Interviewer: An arginine on a strand, just past a glycine-asparagine turn, marks this site on a CRM domain-containing protein.

The target reads: MLVWLYERCKEIPMALTKKQIKQLRAMANSLKPLFYVGKNDLTESAVNQADETIEKHELIKCAVQDGSGLTAKEAAAELAEQLNAEVVQSIGNRFVLFRRSRRDDVEHIRLVRE

The starting helical minibinder reads: GLLAELRRRFEKEAAGHSPRERRKMKAMFAEFEEYVIQEDADDEEMMFAWDMFMGSMQDMLAQMRAAEQ

A model of the two together, with the target as the first chain:
């Protein structure tokens, strides 16, 4: 019987802890933006490209270019929602997203435990 | 403390820019300050946030100057 597995699967993965967010922010400090959100914002093509990028790197730094569309905070929140990713940091026009990759051929980030 | 020092560095940097640029820079710095306070950031976290802020500010200034061309 798989009752205990059912209970573990029923527990939705928790949001990042404060310690994990601190870890990810420190790792992100040396990153350069890999993905840019332009004036045409979050087209399906742009979101698909971001999805491939985060699946490969797990932790990505993004930048929003100036435009009349979404604010940088709105763009970060919307992209994170569409990617099912966590916003690690968002300051000005730059933000950092994290999502655990399911691929076995990428370098996984080992999150600290509480 | 460190936030006061970073504010001094920001004010010195901002003084060399046009009034139009300075208004946008100050708005971004206010957001950075709010972020640091709300996150209860320690010195290390504040320096990481500062680096993000500086990068974002440079992006904004570059875009403003490109728009003038």
């Amino acid at each position: 019987m798989l009752v205990w597995l059912y209970e573990r699967c029923k527990e939705i993965p928790m949001a990042l802890t404060k310690k994990q967010i601190k870890q990810l922010r420190a790792m992100a400090n040396s990153l350069k933006p890999l993905f840019y959100v332009g004036k045409n914002d979050l087209t399906e093509s742009a979101v698909n490209q971001a999805d491939e990028t985060i699946e490969k790197h797990e932790l990505i730094k993004c930048a929003v270019q100036d435009g009349s569309g979404l604010t940088a905070k709105e763009a970060a929140a919307e992209l994170a929602e569409q990617l099912n990713a966590e916003v690690v940091q968002s300051i000005g026009n730059r933000f950092v997203l994290f999502r655990r990759s399911r691929r076995d051929d990428v370098e996984h980030i080992r999150l600290v435990r509480e | 403390g460190l936030l006061a020092e970073l504010r001094r560095r920001f004010e010195k940097e901002a003084a060399g820019h046009s009034p139009r640029e300075r208004r946008k820079m100050k708005a971004m710095f206010a957001e950075f300050e709010e972020y640091v306070i709300q996150e209860d950031a320690d010195d290390e976290e504040m320096m990481f946030a500062w680096d993000m802020f500086m990068g974002s500010m440079q992006d904004m200034l570059a875009q403003m100057r490109a728009a003038e061309q």

Designer: However believable, every structure and binding outcome here is computed, not measured.

Interviewer: Take p.Ala49Tyr with p.Gln63Glu, in the binder's third helix. Ala49 grazes target Gln89 and Ile91; Gln63 rests against target Gln65 and Asp66, hydrogen-bonding to the latter's backbone. Does this candidate lose affinity?

Designer: Yes, predicted affinity falls below that of the parent, our best design so far. No reliable pose emerges, and neither mutation can be blamed alone.

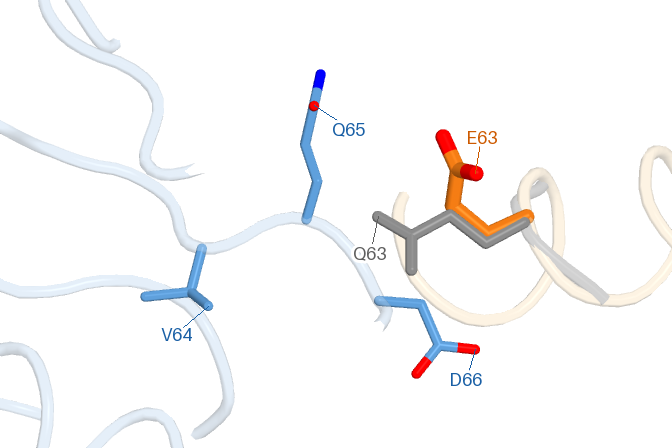
Mutation p.Gln63Glu overlaid on the parent's pose, old side chain gray and new orange, with target Val64, Gln65 and Asp66 blue. The close-ups each come from a single predicted structure, whose polar contacts are dashed; only those that persist from model to model count as bonds in the text.

Interviewer: Loop residue Asp42 pairs with target Lys22, while third-helix Ser56 touches target Gly92 and hydrogen-bonds to the backbone of Ile91, Asn93 and Arg94. Do p.Asp42Glu and p.Ser56Val weaken or strengthen binding?

Designer: They greatly weaken predicted binding, leaving no trustworthy pose. Losing serine's hydroxyl may matter, but that change isn't isolated.

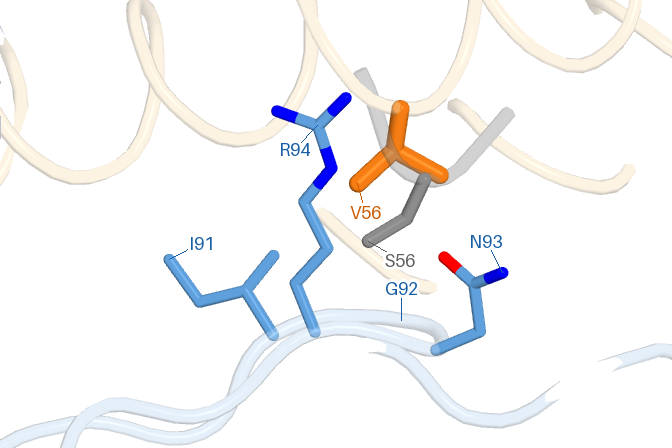
Mutation p.Ser56Val beside target Ile91, Gly92, Asn93 and Arg94.

Interviewer: Third-helix Asp51 just brushes target Asn29. With p.Asp51Asn, does the binder hold on as well?

Designer: Yes, and even better in the prediction, so this becomes the parent. Asn51 hydrogen-bonds to Asn29, and binder Asp59 settles against target Asn93. A neutral amide may suit this spot better than a charge.

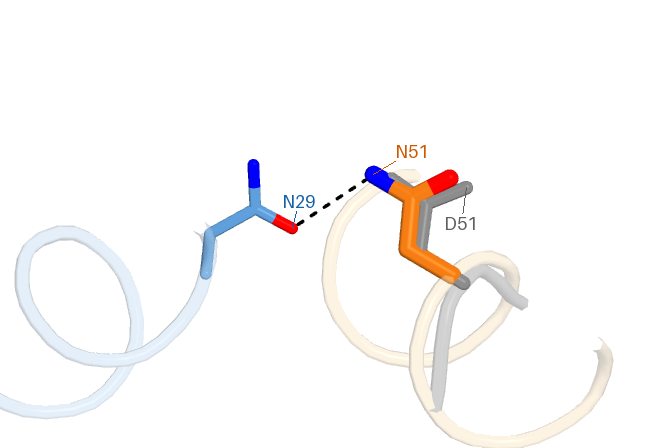
Mutation p.Asp51Asn beside target Asn29.

Interviewer: Asp59, on the same helix, hydrogen-bonds to target Asn93 and forms a salt bridge with Arg94. Would p.Asp59Trp make the binder better?

Designer: Probably not; it looks far worse. Tryptophan lies against target Gln65, Asp66 and Asn93, which apparently cannot replace the two polar links.

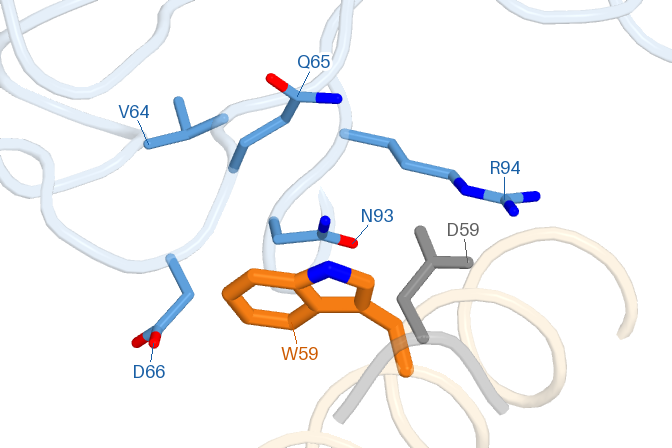
Mutation p.Asp59Trp among target Gln65, Asp66, Asn93 and Arg94.

Interviewer: Characterise the outcome of p.Asp59Leu, replacing that same partner of Asn93 and Arg94.

Designer: Severely impaired binding is predicted, with no dependable pose. Leucine is close to aspartate in size, so the missing polar chemistry probably matters.

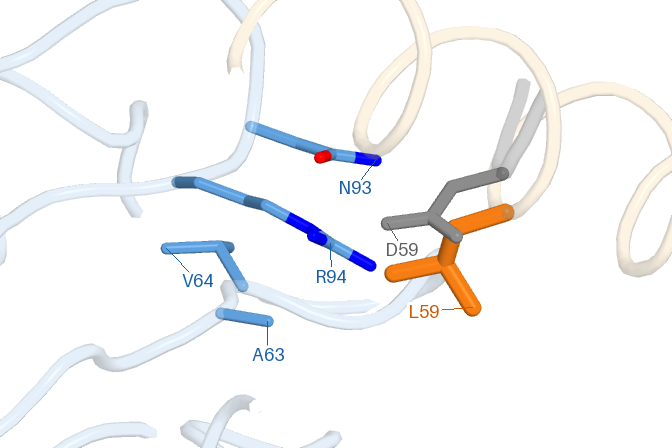
Mutation p.Asp59Leu near target Ala63, Val64, Asn93 and Arg94.

Interviewer: Third-helix Phe53 scarcely reaches target Ile91. Does the p.Phe53Leu candidate lose affinity?

Designer: No, it gains predicted affinity and becomes the parent. Leu53 nestles against Ile91, while binder Met28 and Glu31 gain contacts at target Ile91 and Gly92. The smaller side chain may let the second helix sit closer.

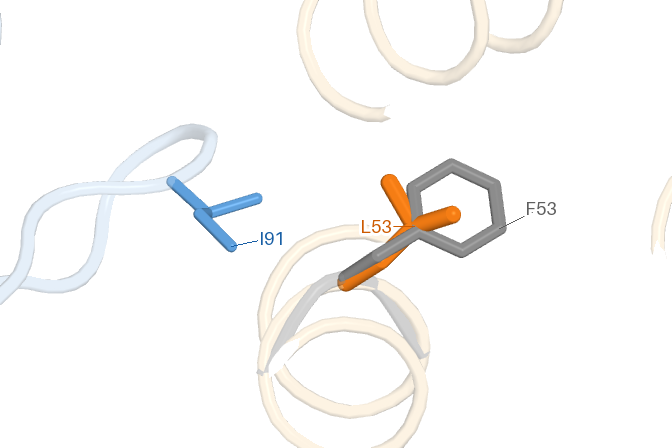
Mutation p.Phe53Leu beside target Ile91.

Interviewer: Second-helix Glu31 pairs with target Lys73, touches Ile91 and hydrogen-bonds to Gly92's backbone. Does p.Glu31Val weaken or strengthen binding?

Designer: It sharply weakens modelled binding. Valine makes no lasting contact, presumably lacking the reach and polarity, and binder Met28 leaves Gly92.

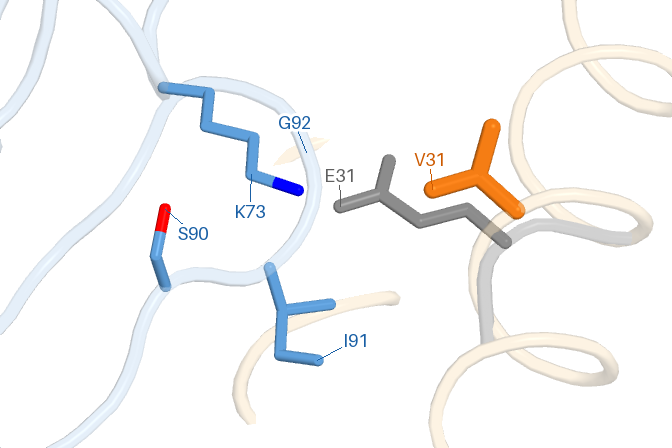
Mutation p.Glu31Val near target Lys73, Ser90, Ile91 and Gly92.

Interviewer: Asp59 still engages target Asn93 and Arg94. With p.Asp59Leu in this newer parent, does the binder hold on as well?

Designer: No, it is predicted to hold far less well. Leucine only skims target Val64 and Asn93, again suggesting that the polar links matter.

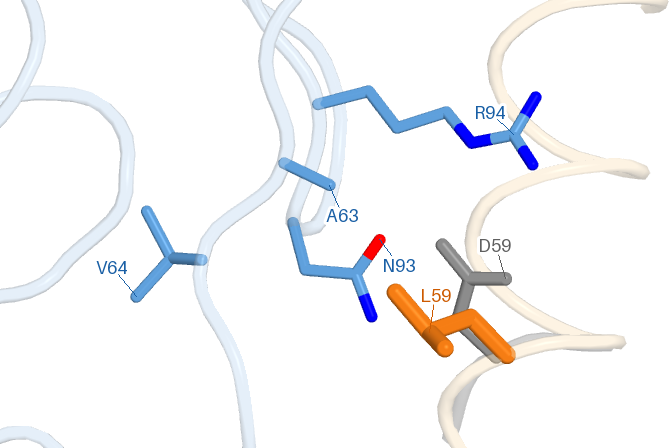
Mutation p.Asp59Leu with target Ala63, Val64, Asn93 and Arg94.

Interviewer: Second-helix Glu39 forms a salt bridge with target Arg25. Would p.Glu39Phe make the binder better?

Designer: Probably not; it looks worse. The ring merely grazes target Lys18, a seemingly poor trade for a charge pair on this positively charged helix.

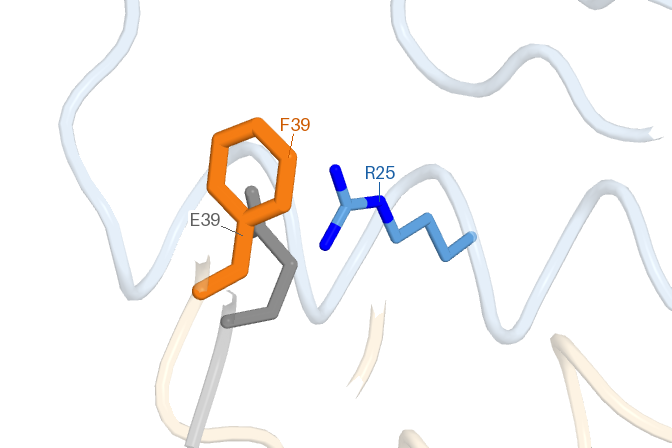
Mutation p.Glu39Phe beside target Arg25.

Interviewer: Characterise p.Asp59Ser, which shortens the side chain bridging target Asn93 and Arg94.

Designer: Impaired binding, by prediction. Serine keeps the Asn93 hydrogen bond but loses the salt bridge, which may explain why it costs less than leucine or tryptophan.

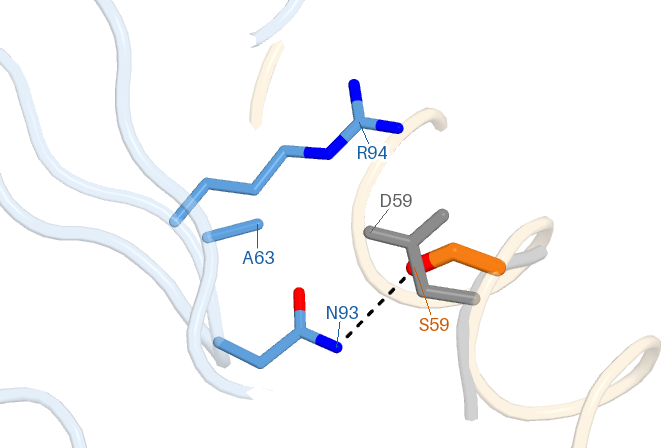
Mutation p.Asp59Ser near target Ala63, Asn93 and Arg94.

Interviewer: Third-helix Gly55 hardly meets target Arg94. Does the p.Gly55Glu candidate lose affinity?

Designer: No, computed affinity is about the same, and the parent stays. Glutamate forms salt bridges with target Lys61 and Arg94, but binder Glu31 and Met52 lose some packing, perhaps cancelling the gain.

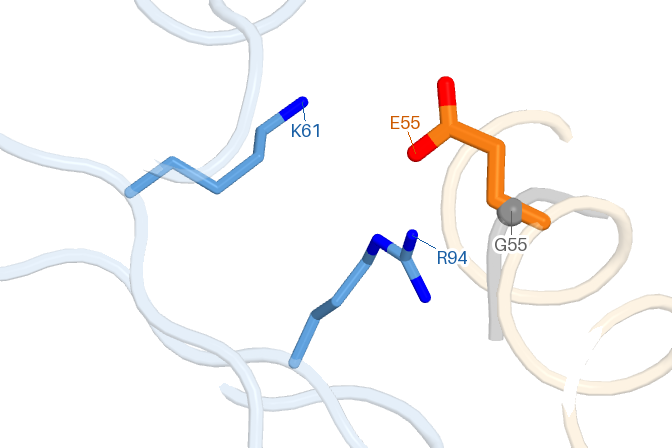
Mutation p.Gly55Glu beside target Lys61 and Arg94.

Interviewer: Third-helix Met52 lies across target Gln89, Ile91, Arg94, Phe95 and Val96. Does p.Met52Gln weaken or strengthen binding?

Designer: It weakens predicted binding greatly. Glutamine hydrogen-bonds to target Lys61 and Gln89 but loses Phe95 and Val96. These strands seem to want nonpolar cover, and burying an amide means stripping away its water.

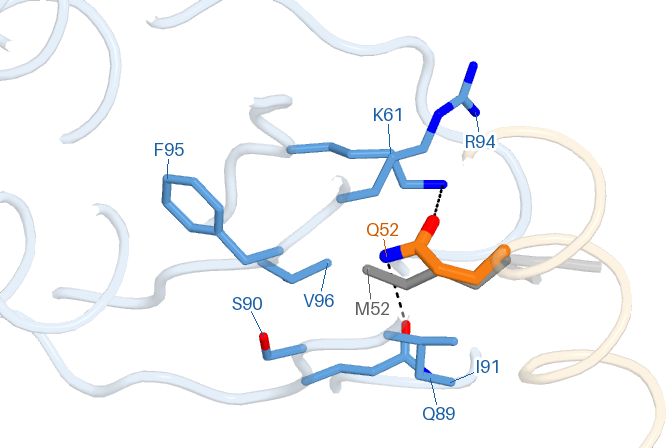
Mutation p.Met52Gln among target Lys61, Gln89, Ile91, Arg94, Phe95 and Val96.

Interviewer: Asn51 hydrogen-bonds to target Asn29. After the reversal p.Asn51Asp, does the binder hold on as well?

Designer: No, its expected hold is weaker. Aspartate also makes the hydrogen bond here, so that contact alone doesn't explain the preference for asparagine.

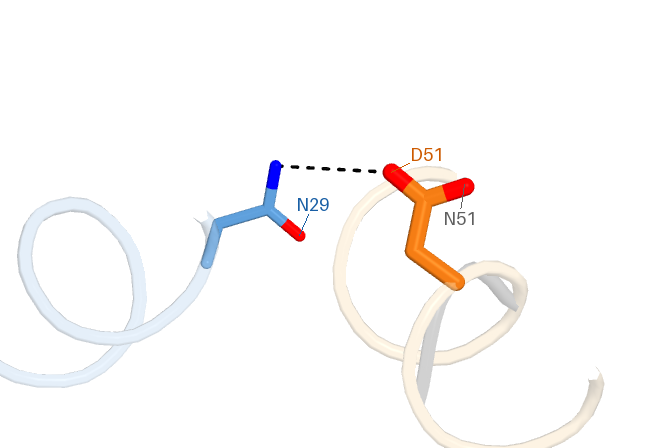
Mutation p.Asn51Asp beside target Asn29.

Interviewer: Glu39 pairs with target Arg25, and Ser56 hydrogen-bonds into the target's turn from Ile91 to Arg94. Would p.Glu39Gln with p.Ser56Ala make the binder better?

Designer: Probably not; it looks worse. Gln39 hydrogen-bonds to Arg25 without pairing charges, Ala56 only brushes the turn, and binder Gln63 loses its bond to target Asp66. Either mutation could be responsible.

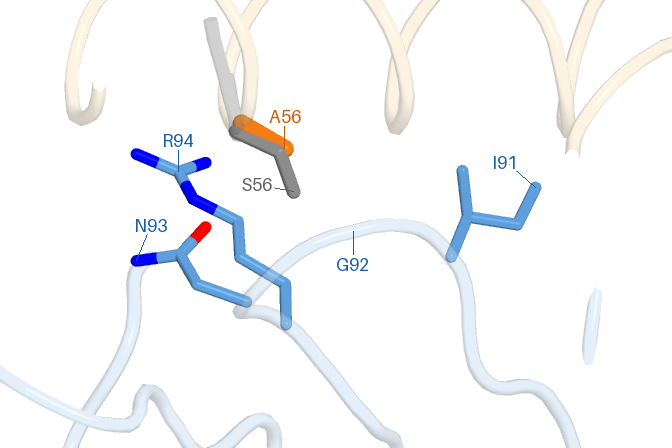
Mutation p.Ser56Ala beside target Ile91, Gly92, Asn93 and Arg94.

Interviewer: Characterise p.Glu31Val with p.Ser56Ala. Both original residues hydrogen-bond to that turn, and Glu31 also pairs with target Lys73.

Designer: Heavily impaired binding is predicted, with no convincing pose. Since p.Glu31Val alone is very damaging, alanine's share is unclear.

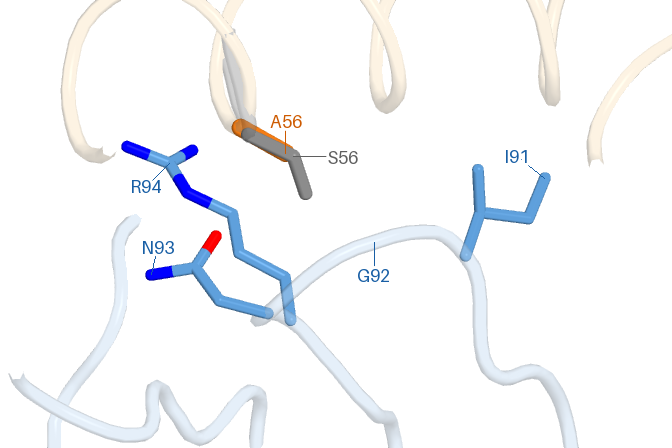
Mutation p.Ser56Ala overlaid on the parent's pose, with target Ile91, Gly92, Asn93 and Arg94.

Interviewer: Second-helix Tyr35 hydrogen-bonds to target Arg25 and Gln89 and leans on Arg25 and Ile91; Gln63 contacts target Gln65 and Asp66. Does combining p.Tyr35Ile and p.Gln63Glu lose affinity?

Designer: No, it gains predicted affinity, and both mutations enter the parent. Ile35 lightly touches target Ser90 and Ile91, while Glu63 keeps the Asp66 backbone bond despite their like charges. Binder Met52 trades target Gln89 for Lys61. These contacts don't explain the gain, and neither mutation earns sole credit.

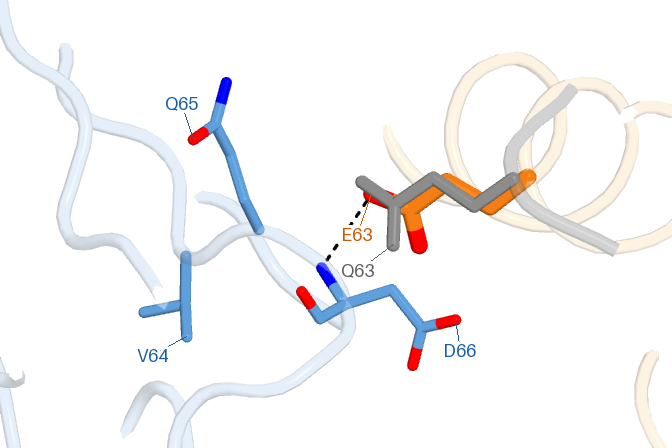
Mutation p.Gln63Glu near target Val64, Gln65 and Asp66.

Interviewer: Third-helix Phe48 rests on target Arg25, Ala26 and Asn29. Does p.Phe48Arg weaken or strengthen binding?

Designer: It strongly weakens modelled binding. Arginine keeps Ala26 and Asn29 but loses Arg25, and target Lys22 switches its salt bridge from binder Glu44 to Glu45. A positive charge probably sits badly against this basic helix.

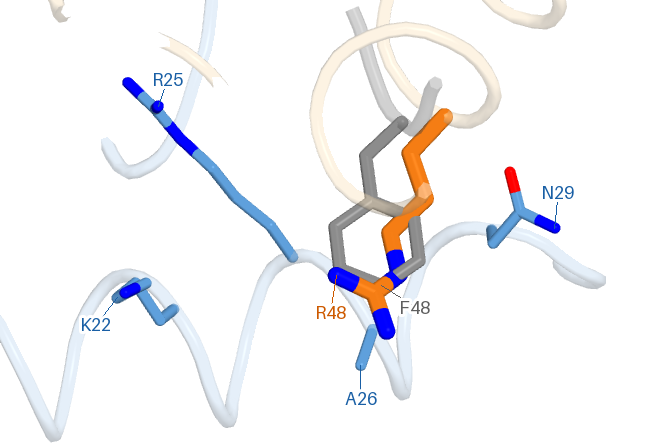
Mutation p.Phe48Arg among target Lys22, Arg25, Ala26 and Asn29.

Interviewer: Which design comes out best?

Designer: The one carrying p.Tyr35Ile, p.Asp51Asn, p.Phe53Leu and p.Gln63Glu. It is predicted to be far better than the start, with a confidently modelled interface.

Its sequence is: GLLAELRRRFEKEAAGHSPRERRKMKAMFAEFEEIVIQEDADDEEMMFAWNMLMGSMQDMLAEMRAAEQ

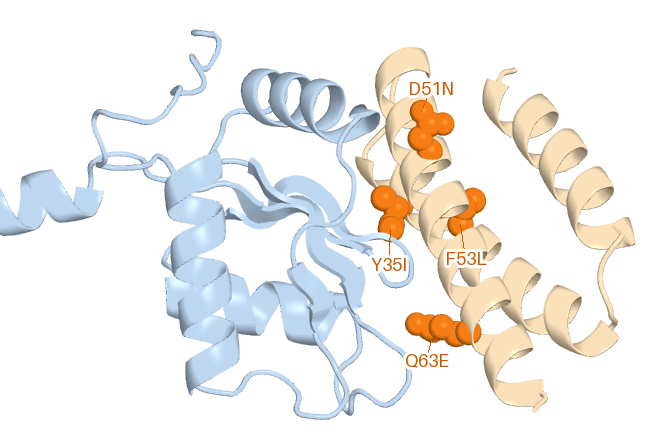
The final complex, target pale blue and binder pale orange, with side chains that differ from the start as orange spheres.

Interviewer: What does this target want from a binder?

Designer: The predictions favor a nonpolar centre: binder Met52 across the target's strands, leucine rather than phenylalanine at 53 against Ile91, and Phe48 on the target's helix. Around it they favor acidic side chains, with binder Asp59 meeting target Asn93 and Arg94, Glu31 reaching Gly92's backbone, and Glu39 pairing with Arg25. Neutral Asn51 is preferred opposite target Asn29.

Binder Ser56 looks worth keeping for its hydrogen bonds to the turn, and Ile35 with Glu63 is favored, though that evidence comes only from paired mutations. The predictions argue against hydrophobic replacements at binder positions 31, 39 and 59, a positive charge at 48, and trading nonpolar packing at 52 for hydrogen bonds.